# Side-chain changes in a nanobody against an Aha1-like domain

The starting design is a 122-residue nanobody set against loops and helices of its target, the Activator of Hsp90 ATPase homologue 1/2-like C-terminal domain-containing protein from Paenibacillaceae. Every verdict on binding here, like every structure, comes from computation rather than measurement.

Target sequence: MKELKYDFYVGGTPEQVWESLISPEMVKQIYYGSVIRSSFQIGERFEYVGPGAEGPETLHVFGTLLELTPQKALRFTHKVGPSYLKGGENHESRISWLLEPVGGCTKLTLLHDEWHPDDPSYGPSDNAWPQIMSNIKTLVETGRTLDFGSF

Starting binder: EVQLVESGGGLVQPGGSLRLSCAASGFTGRSNSVGWFRQAPGQEREFVALIETPGGSTDYEDSAKGRFTISRDNAKNTVYLQMNSLKPEDTGVYFCAASFQITPKEEYYDYWGQGTQVTVSS

The predicted pose of the binder on its target:
Amino acid sequence: MKELKYDFYVGGTPEQVWESLISPEMVKQIYYGSVIRSSFQIGERFEYVGPGAEGPETLHVFGTLLELTPQKALRFTHKVGPSYLKGGENHESRISWLLEPVGGCTKLTLLHDEWHPDDPSYGPSDNAWPQIMSNIKTLVETGRTLDFGSF
Amino acid sequence: EVQLVESGGGLVQPGGSLRLSCAASGFTGRSNSVGWFRQAPGQEREFVALIETPGGSTDYEDSAKGRFTISRDNAKNTVYLQMNSLKPEDTGVYFCAASFQITPKEEYYDYWGQGTQVTVSS
Repeated sequence: MKELKYDFYVGGTPEQVWESLISPEMVKQIYYGSVIRSSFQIGERFEYVGPGAEGPETLHVFGTLLELTPQKALRFTHKVGPSYLKGGENHESRISWLLEPVGGCTKLTLLHDEWHPDDPSYGPSDNAWPQIMSNIKTLVETGRTLDFGSF
Repeated sequence: EVQLVESGGGLVQPGGSLRLSCAASGFTGRSNSVGWFRQAPGQEREFVALIETPGGSTDYEDSAKGRFTISRDNAKNTVYLQMNSLKPEDTGVYFCAASFQITPKEEYYDYWGQGTQVTVSS
């Protein structure tokens, strides 16, 4: 299964872009009301929780935290929450957020790899990542998020 | 709170046309398809059509192919079902629904409208 990889250049420092990945206030704006639920300890559970099909604290994503290097790298494993499977098989993949300073801005890379060929979240993830990254860029550069509509 | 609201149903003669609308308020967040389902009296609800909500690819149940067209407004808040060459067997309550998955299977749809009645009768 081909990896998903997106490189965006964000007008801001690695610190500013890093805040968009971990700060509860920024994550909530970028992820449509969802927040990270984690101890931030390597090897422990890492979750995104927020409004969804099972109510205001729907589990959207869960996995294991693999790397937390401030302003450089955030990696975790990824499974979709049970509301997305309706009893079907779940599969694990890996998400890596990588930051690199480039001149006066930050290169932000999303790498989503180690896909199982039957993972039903591959297409939905390919659709979602460019929107999420555009939201990150806009929020860091302007203080506002984008309006993608209700669907 | 997510709400899907259907409109455009009504009484039409065989061979006629109707355009159903599904308006969304609130944010569905993780939806990757919007589908239309219909339920005739005493029958189970059945798939009619879906559209992927980005990309715009569509899928139809067999009897709808060539007669029905599902489409989406560029603002992405409304999905339409254009129904042409309507037949009495198309009669039923039509529901709009949204799903994370791209699938005709109704059990994967998390958000549902209340339905709009379509009656095809001479």

Residues are numbered sequentially along each chain, not by an antibody scheme. The target's last residue, F151, rests against binder L4, A24, V34 and V79, while target S150 forms hydrogen bonds with binder G26, T28 and N77. Nearby, binder F27 meets target Y32, and binder N32 and P54 meet target N127. In CDR3, F100 lies against a patch that includes target Y84 and P124, Q101 hydrogen-bonds to the backbone of that Y84, and Y108 and D110 engage target K86.

Trial 1. What F27Q/Y108W produces is tighter predicted binding than the starting design. In CDR3, tryptophan keeps the tyrosine's contact with target K86 and also reaches L85, plausibly because its larger ring covers more nonpolar surface. In CDR1, glutamine still lies against target Y32 but gives up S150, and elsewhere binder F100 loses touch with target V80. Neither change can be credited alone, and the pair becomes the incumbent, the design to beat.

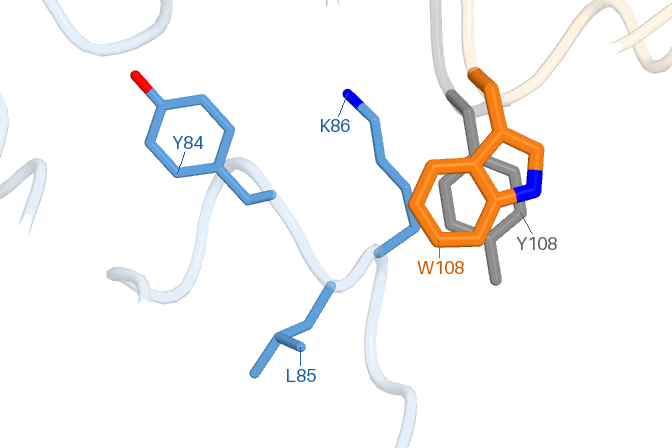
Y108W beside target Y84, L85 and K86, with the old side chain gray, the new one orange and target residues blue. Here and below, any dashes link polar atoms that lie close in one sampled model; a bond that most other predictions lack is treated as absent in the text.

Trial 2. Predicted binding after Q101Y is greatly improved. In the incumbent, this CDR3 glutamine only grazes target Y84, P120 and P124. Tyrosine settles against both prolines and hydrogen-bonds to the backbone of Y84. Proline rings pair well with aromatic faces, so the gain probably comes from combining that fit with a polar anchor. Binder R30 also gains hydrogen bonds to target S34 and the backbone of target Y31. The change is kept.

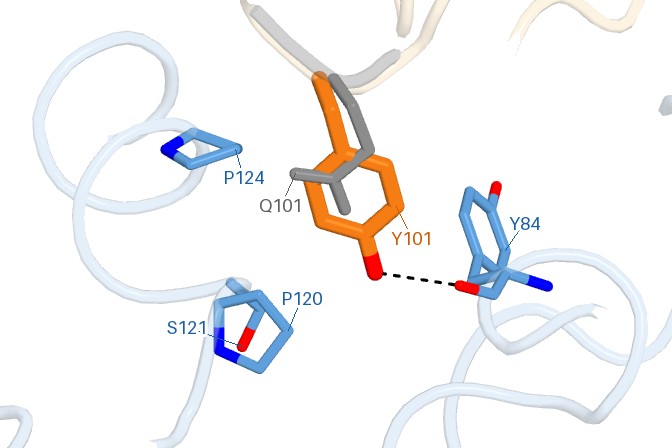
Q101Y with target Y84, P120, S121 and P124.

Trial 3. As for R30G/N32D, the binder ends up binding better in the model. Glycine surrenders the CDR1 arginine's contacts with target Y31, Y32, S34 and H60, and merely brushes F151. Aspartate keeps the asparagine's contact with target P124 and its hydrogen bond to N127, and now rests against N127 too. Binder S31 gains packing and a backbone hydrogen bond with target F151, and binder Q27 reaches target S150, while binder V79 and F100 lose target F151 and S121, respectively. A more flexible loop may fit the target's tail better, though the two changes are not separated. Both are carried forward.

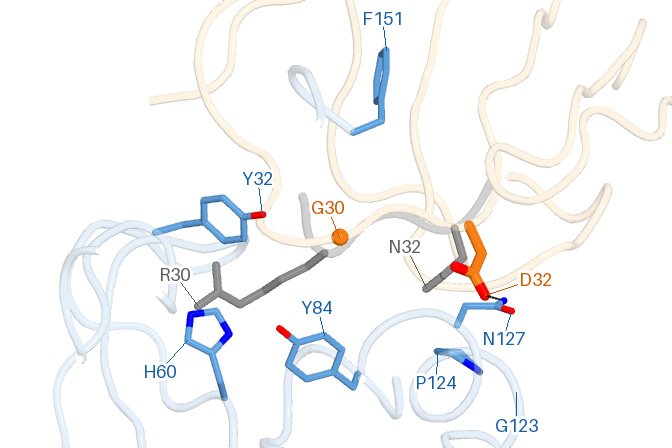
R30G/N32D with target Y32, H60, Y84, P124, N127 and F151.

Trial 4. The model's output for V34I/W108M is severely impaired binding. In the incumbent, binder V34 touches target F151, and W108 covers target L85 and K86. The variant cannot be placed reliably, so its contacts are unknown. Isoleucine may crowd the target's phenylalanine, or methionine may be a poor substitute for a broad, rigid ring. The incumbent stays.

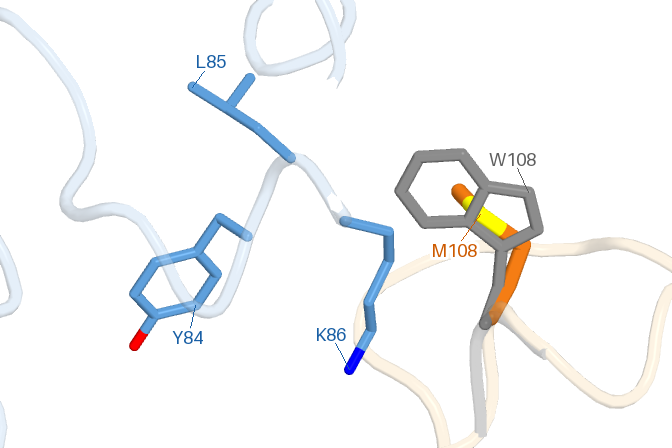
W108M laid onto the incumbent's pose, near target Y84, L85 and K86.

Trial 5. With A98L/D110Y, binding drops sharply, per the model. Both positions are in CDR3, where the small A98 touches target F151, and D110 contacts target A53 and forms a salt bridge with K86. No dependable pose emerges, but tyrosine cannot supply the negative charge, and leucine may take up room that F151 needs. Neither change is kept.

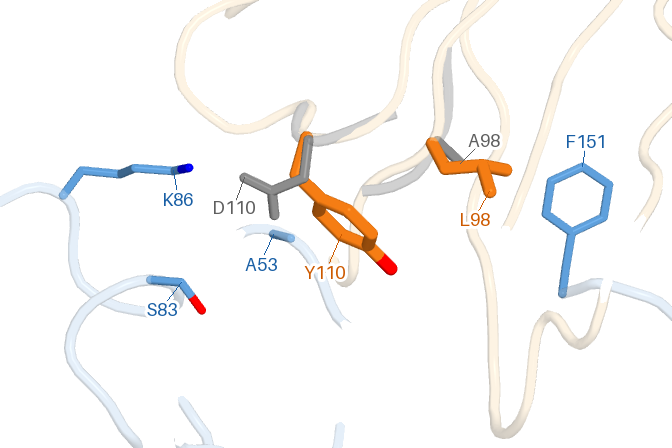
A98L/D110Y laid onto the incumbent's pose, with target A53, S83, K86 and F151.

Trial 6. Once D32L/Y109F is introduced, the nanobody is predicted to be a much weaker binder. Its position on the target becomes uncertain. Leucine is branched like aspartate but cannot make a side-chain hydrogen bond to target N127. Binder Y109 has no steady target contact, which makes D32L the likelier cause, although Y109 could help shape CDR3. The pair is dropped.

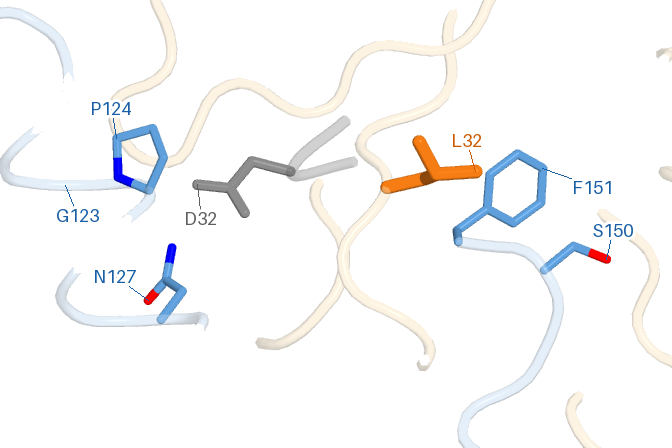
D32L laid onto the incumbent's pose, with target G123, P124, N127, S150 and F151.

Trial 7. What S31L produces is far weaker predicted binding. This CDR1 serine lies against target F151, and their backbones share a hydrogen bond. The variant yields no trustworthy structure of the complex, but so close an approach plausibly leaves too little space for leucine. Serine stays.

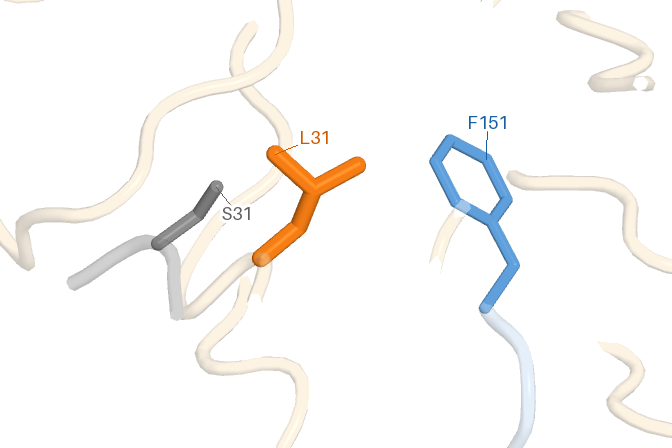
S31L beside target F151.

Trial 8. Computed binding after P54L/Y101I is greatly reduced. In the incumbent, P54 in CDR2 touches target N127, while Y101 engages target Y84, P120 and P124. The model finds no convincing placement for the variant. Isoleucine lacks the tyrosine's ring and reach, and replacing proline may loosen CDR2, so either change could be responsible. Both are discarded.

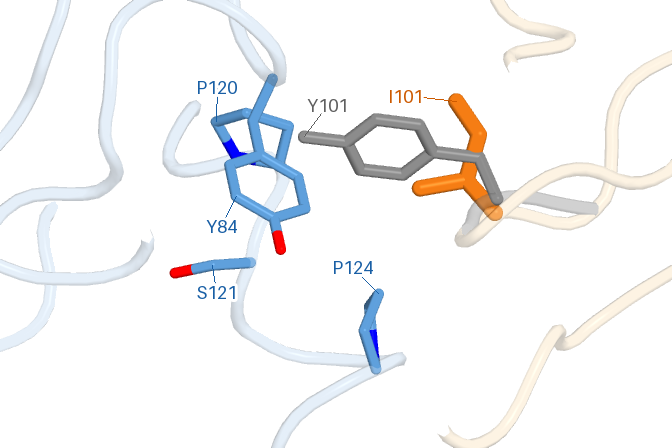
Y101I with target Y84, P120, S121 and P124.

Trial 9. As for G26K/E107I, the binder is expected to end up binding far worse. The backbone of binder G26 hydrogen-bonds to target S150, whereas E107 in CDR3 only skims target K86. With no reliable pose, the contacts do not settle the cause. Lysine may disfavor a backbone shape that glycine allows, and losing glutamate may weaken the attraction to K86. The incumbent stands.

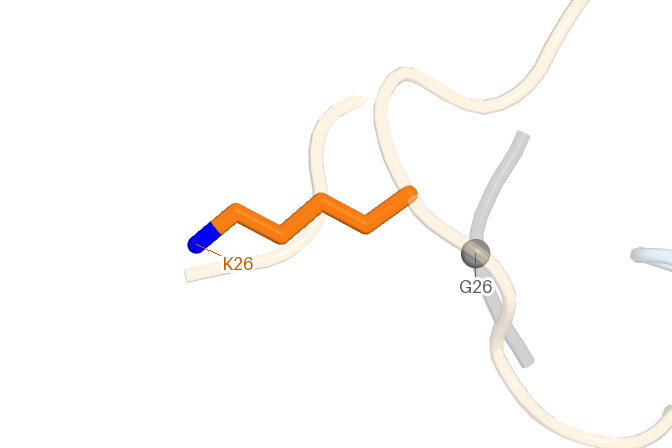
G26K, with no target residue close enough to be drawn.

Trial 10. The model's output for Q27F is heavily impaired binding. By now binder Q27 touches target Y32 and S150 and hydrogen-bonds to the backbone of G149, a bond that a phenylalanine side chain cannot make. The variant has no well-defined pose, even though F27 sits against target Y32 and S150 in the starting design. The preference for glutamine may therefore depend on the other changes made since, particularly in CDR1. Glutamine is retained.

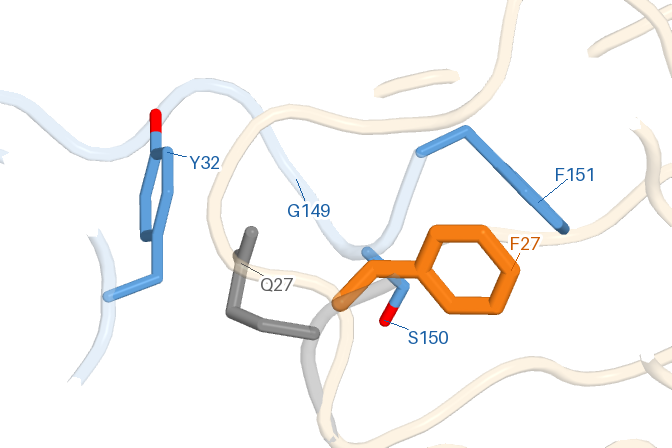
Q27F laid onto the incumbent's pose, with target Y32, G149, S150 and F151.

Trial 11. With D32Q/W108D, binding falls steeply, per the model. Binder Q32 still touches target P124 and hydrogen-bonds to N127, but no longer rests against it. Binder D108 keeps contact with target K86 and loses L85. The hold on the tail also shifts: binder G26 and Q27 lose contacts with target S150, and binder S31 loses its backbone bond to F151, while framework K76 and N77 gain hydrogen bonds to the tail. These new bonds apparently do not make up for the losses, and the pair is rejected.

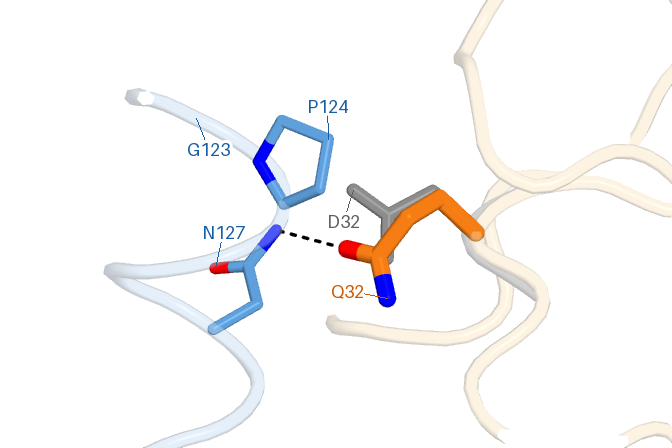
D32Q with target G123, P124 and N127.

Trial 12. Once Q27F/F100K is introduced, the nanobody becomes a far weaker binder in the prediction. Binder Q27 again gives up its polar side chain, and a flexible, charged lysine replaces the ring lying against target Y84 and P124. The new contacts cannot be resolved. Because Q27F is already very costly alone, this trial says little about position 100. The incumbent remains.

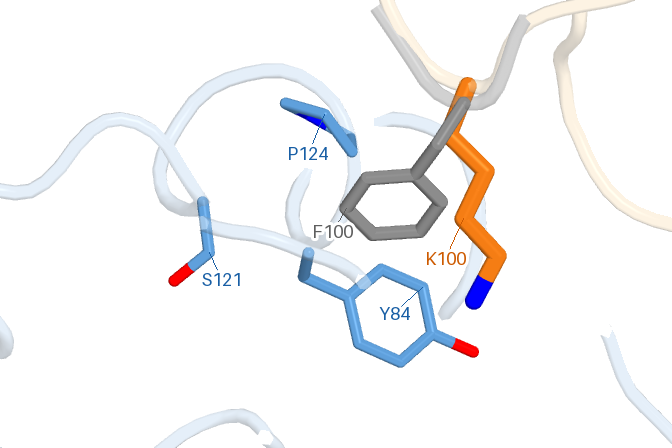
F100K laid onto the incumbent's pose, with target Y84, S121 and P124.

Trial 13. What Y101F produces is much weaker modelled binding. Phenylalanine retains the ring that meets target Y84, P120 and P124 and lacks only the hydroxyl, yet the binder no longer finds a clear placement. The simplest inference is that the hydroxyl supplies the hydrogen bond to the backbone of Y84, and that the ring alone is not enough. Tyrosine stays.

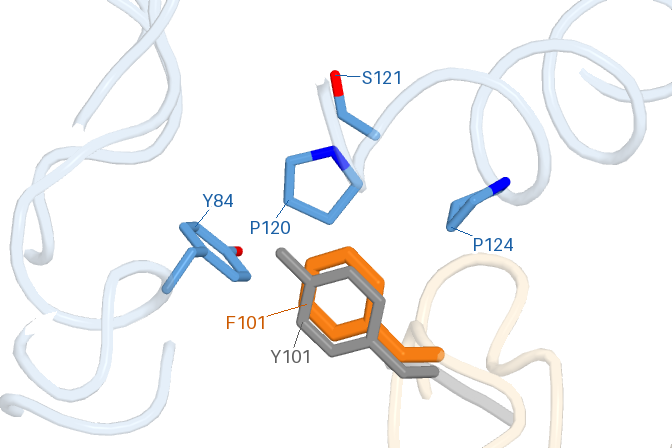
Y101F with target Y84, P120, S121 and P124.

Trial 14. Predicted binding after F100Y/Y101H is strongly reduced. These CDR3 neighbors share the surface around target Y84 and P124, and the variant's arrangement there is uncertain. Histidine is aromatic and polar but may be too short to reach the Y84 backbone, while a hydroxyl at binder position 100 might be buried without a partner. Neither change is adopted.

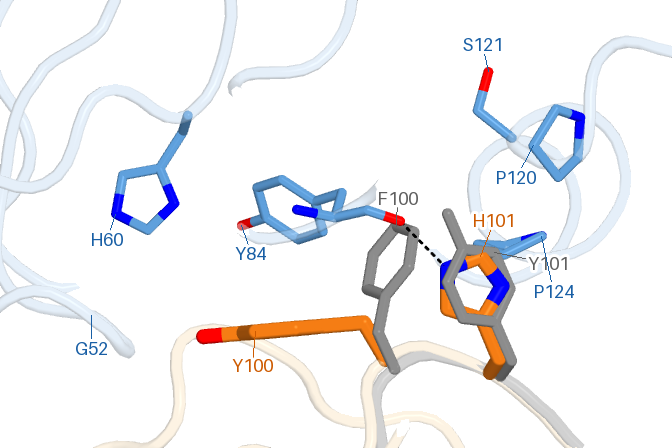
F100Y/Y101H with target G52, H60, Y84, P120, S121 and P124.

Trial 15. As for Q27I/T28L, the binder ends up binding much worse in the model. In the incumbent, binder Q27 and T28 hydrogen-bond to the backbone of target G149 and S150, respectively, and T28 also touches F151. No credible pose is available for comparison. Exposed backbone generally favors polar partners, so two hydrocarbon side chains probably suit this stretch poorly. The incumbent is unchanged.

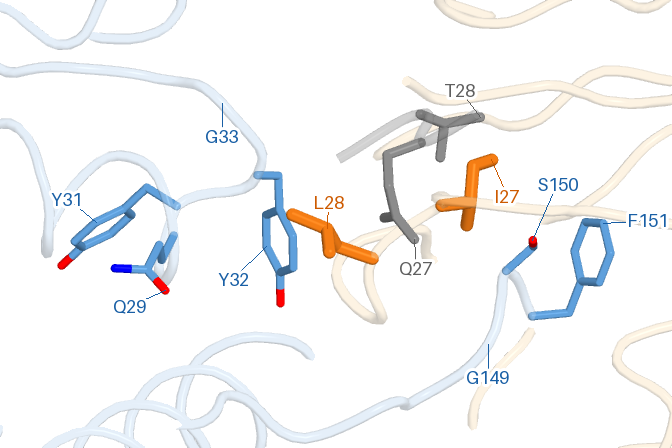
Q27I/T28L with target Y31, Y32, G149, S150 and F151.

The best design overall is the one from trial 3. It carries F27Q/R30G/N32D/Q101Y/Y108W and is predicted to bind far better than the start, with a confidently modelled interface.

Final binder: EVQLVESGGGLVQPGGSLRLSCAASGQTGGSDSVGWFRQAPGQEREFVALIETPGGSTDYEDSAKGRFTISRDNAKNTVYLQMNSLKPEDTGVYFCAASFYITPKEEWYDYWGQGTQVTVSS

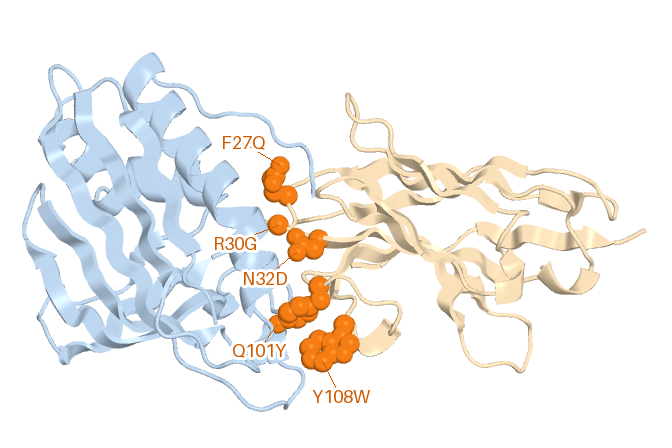
The final complex, with the target pale blue, the binder pale orange and side chains that differ from the start as orange spheres.

The predictions favor a binder that holds the target's tail, G149 to F151, with polar groups along its backbone and a close fit around its final ring. On the binder, that means glutamine at 27 and a small serine at 31, each supported by a single change. Paired changes suggest, less directly, keeping G26, T28, V34 and A98, with glycine at 30, and a short, polar D32 and P54 facing target N127.

In CDR3, the clearest predicted preference is tyrosine at 101, offering a ring to target P120 and P124 and a hydrogen bond to the Y84 backbone. The favored design also has a nonpolar ring at 100, a broad tryptophan at 108 over target L85 and K86, and an acidic D110 paired with that lysine, though none of these is tested alone. The predictions argue against adding bulk around target F151, replacing the hydrogen-bonding residues of CDR1 with hydrophobic ones, and removing even the hydroxyl from binder Y101.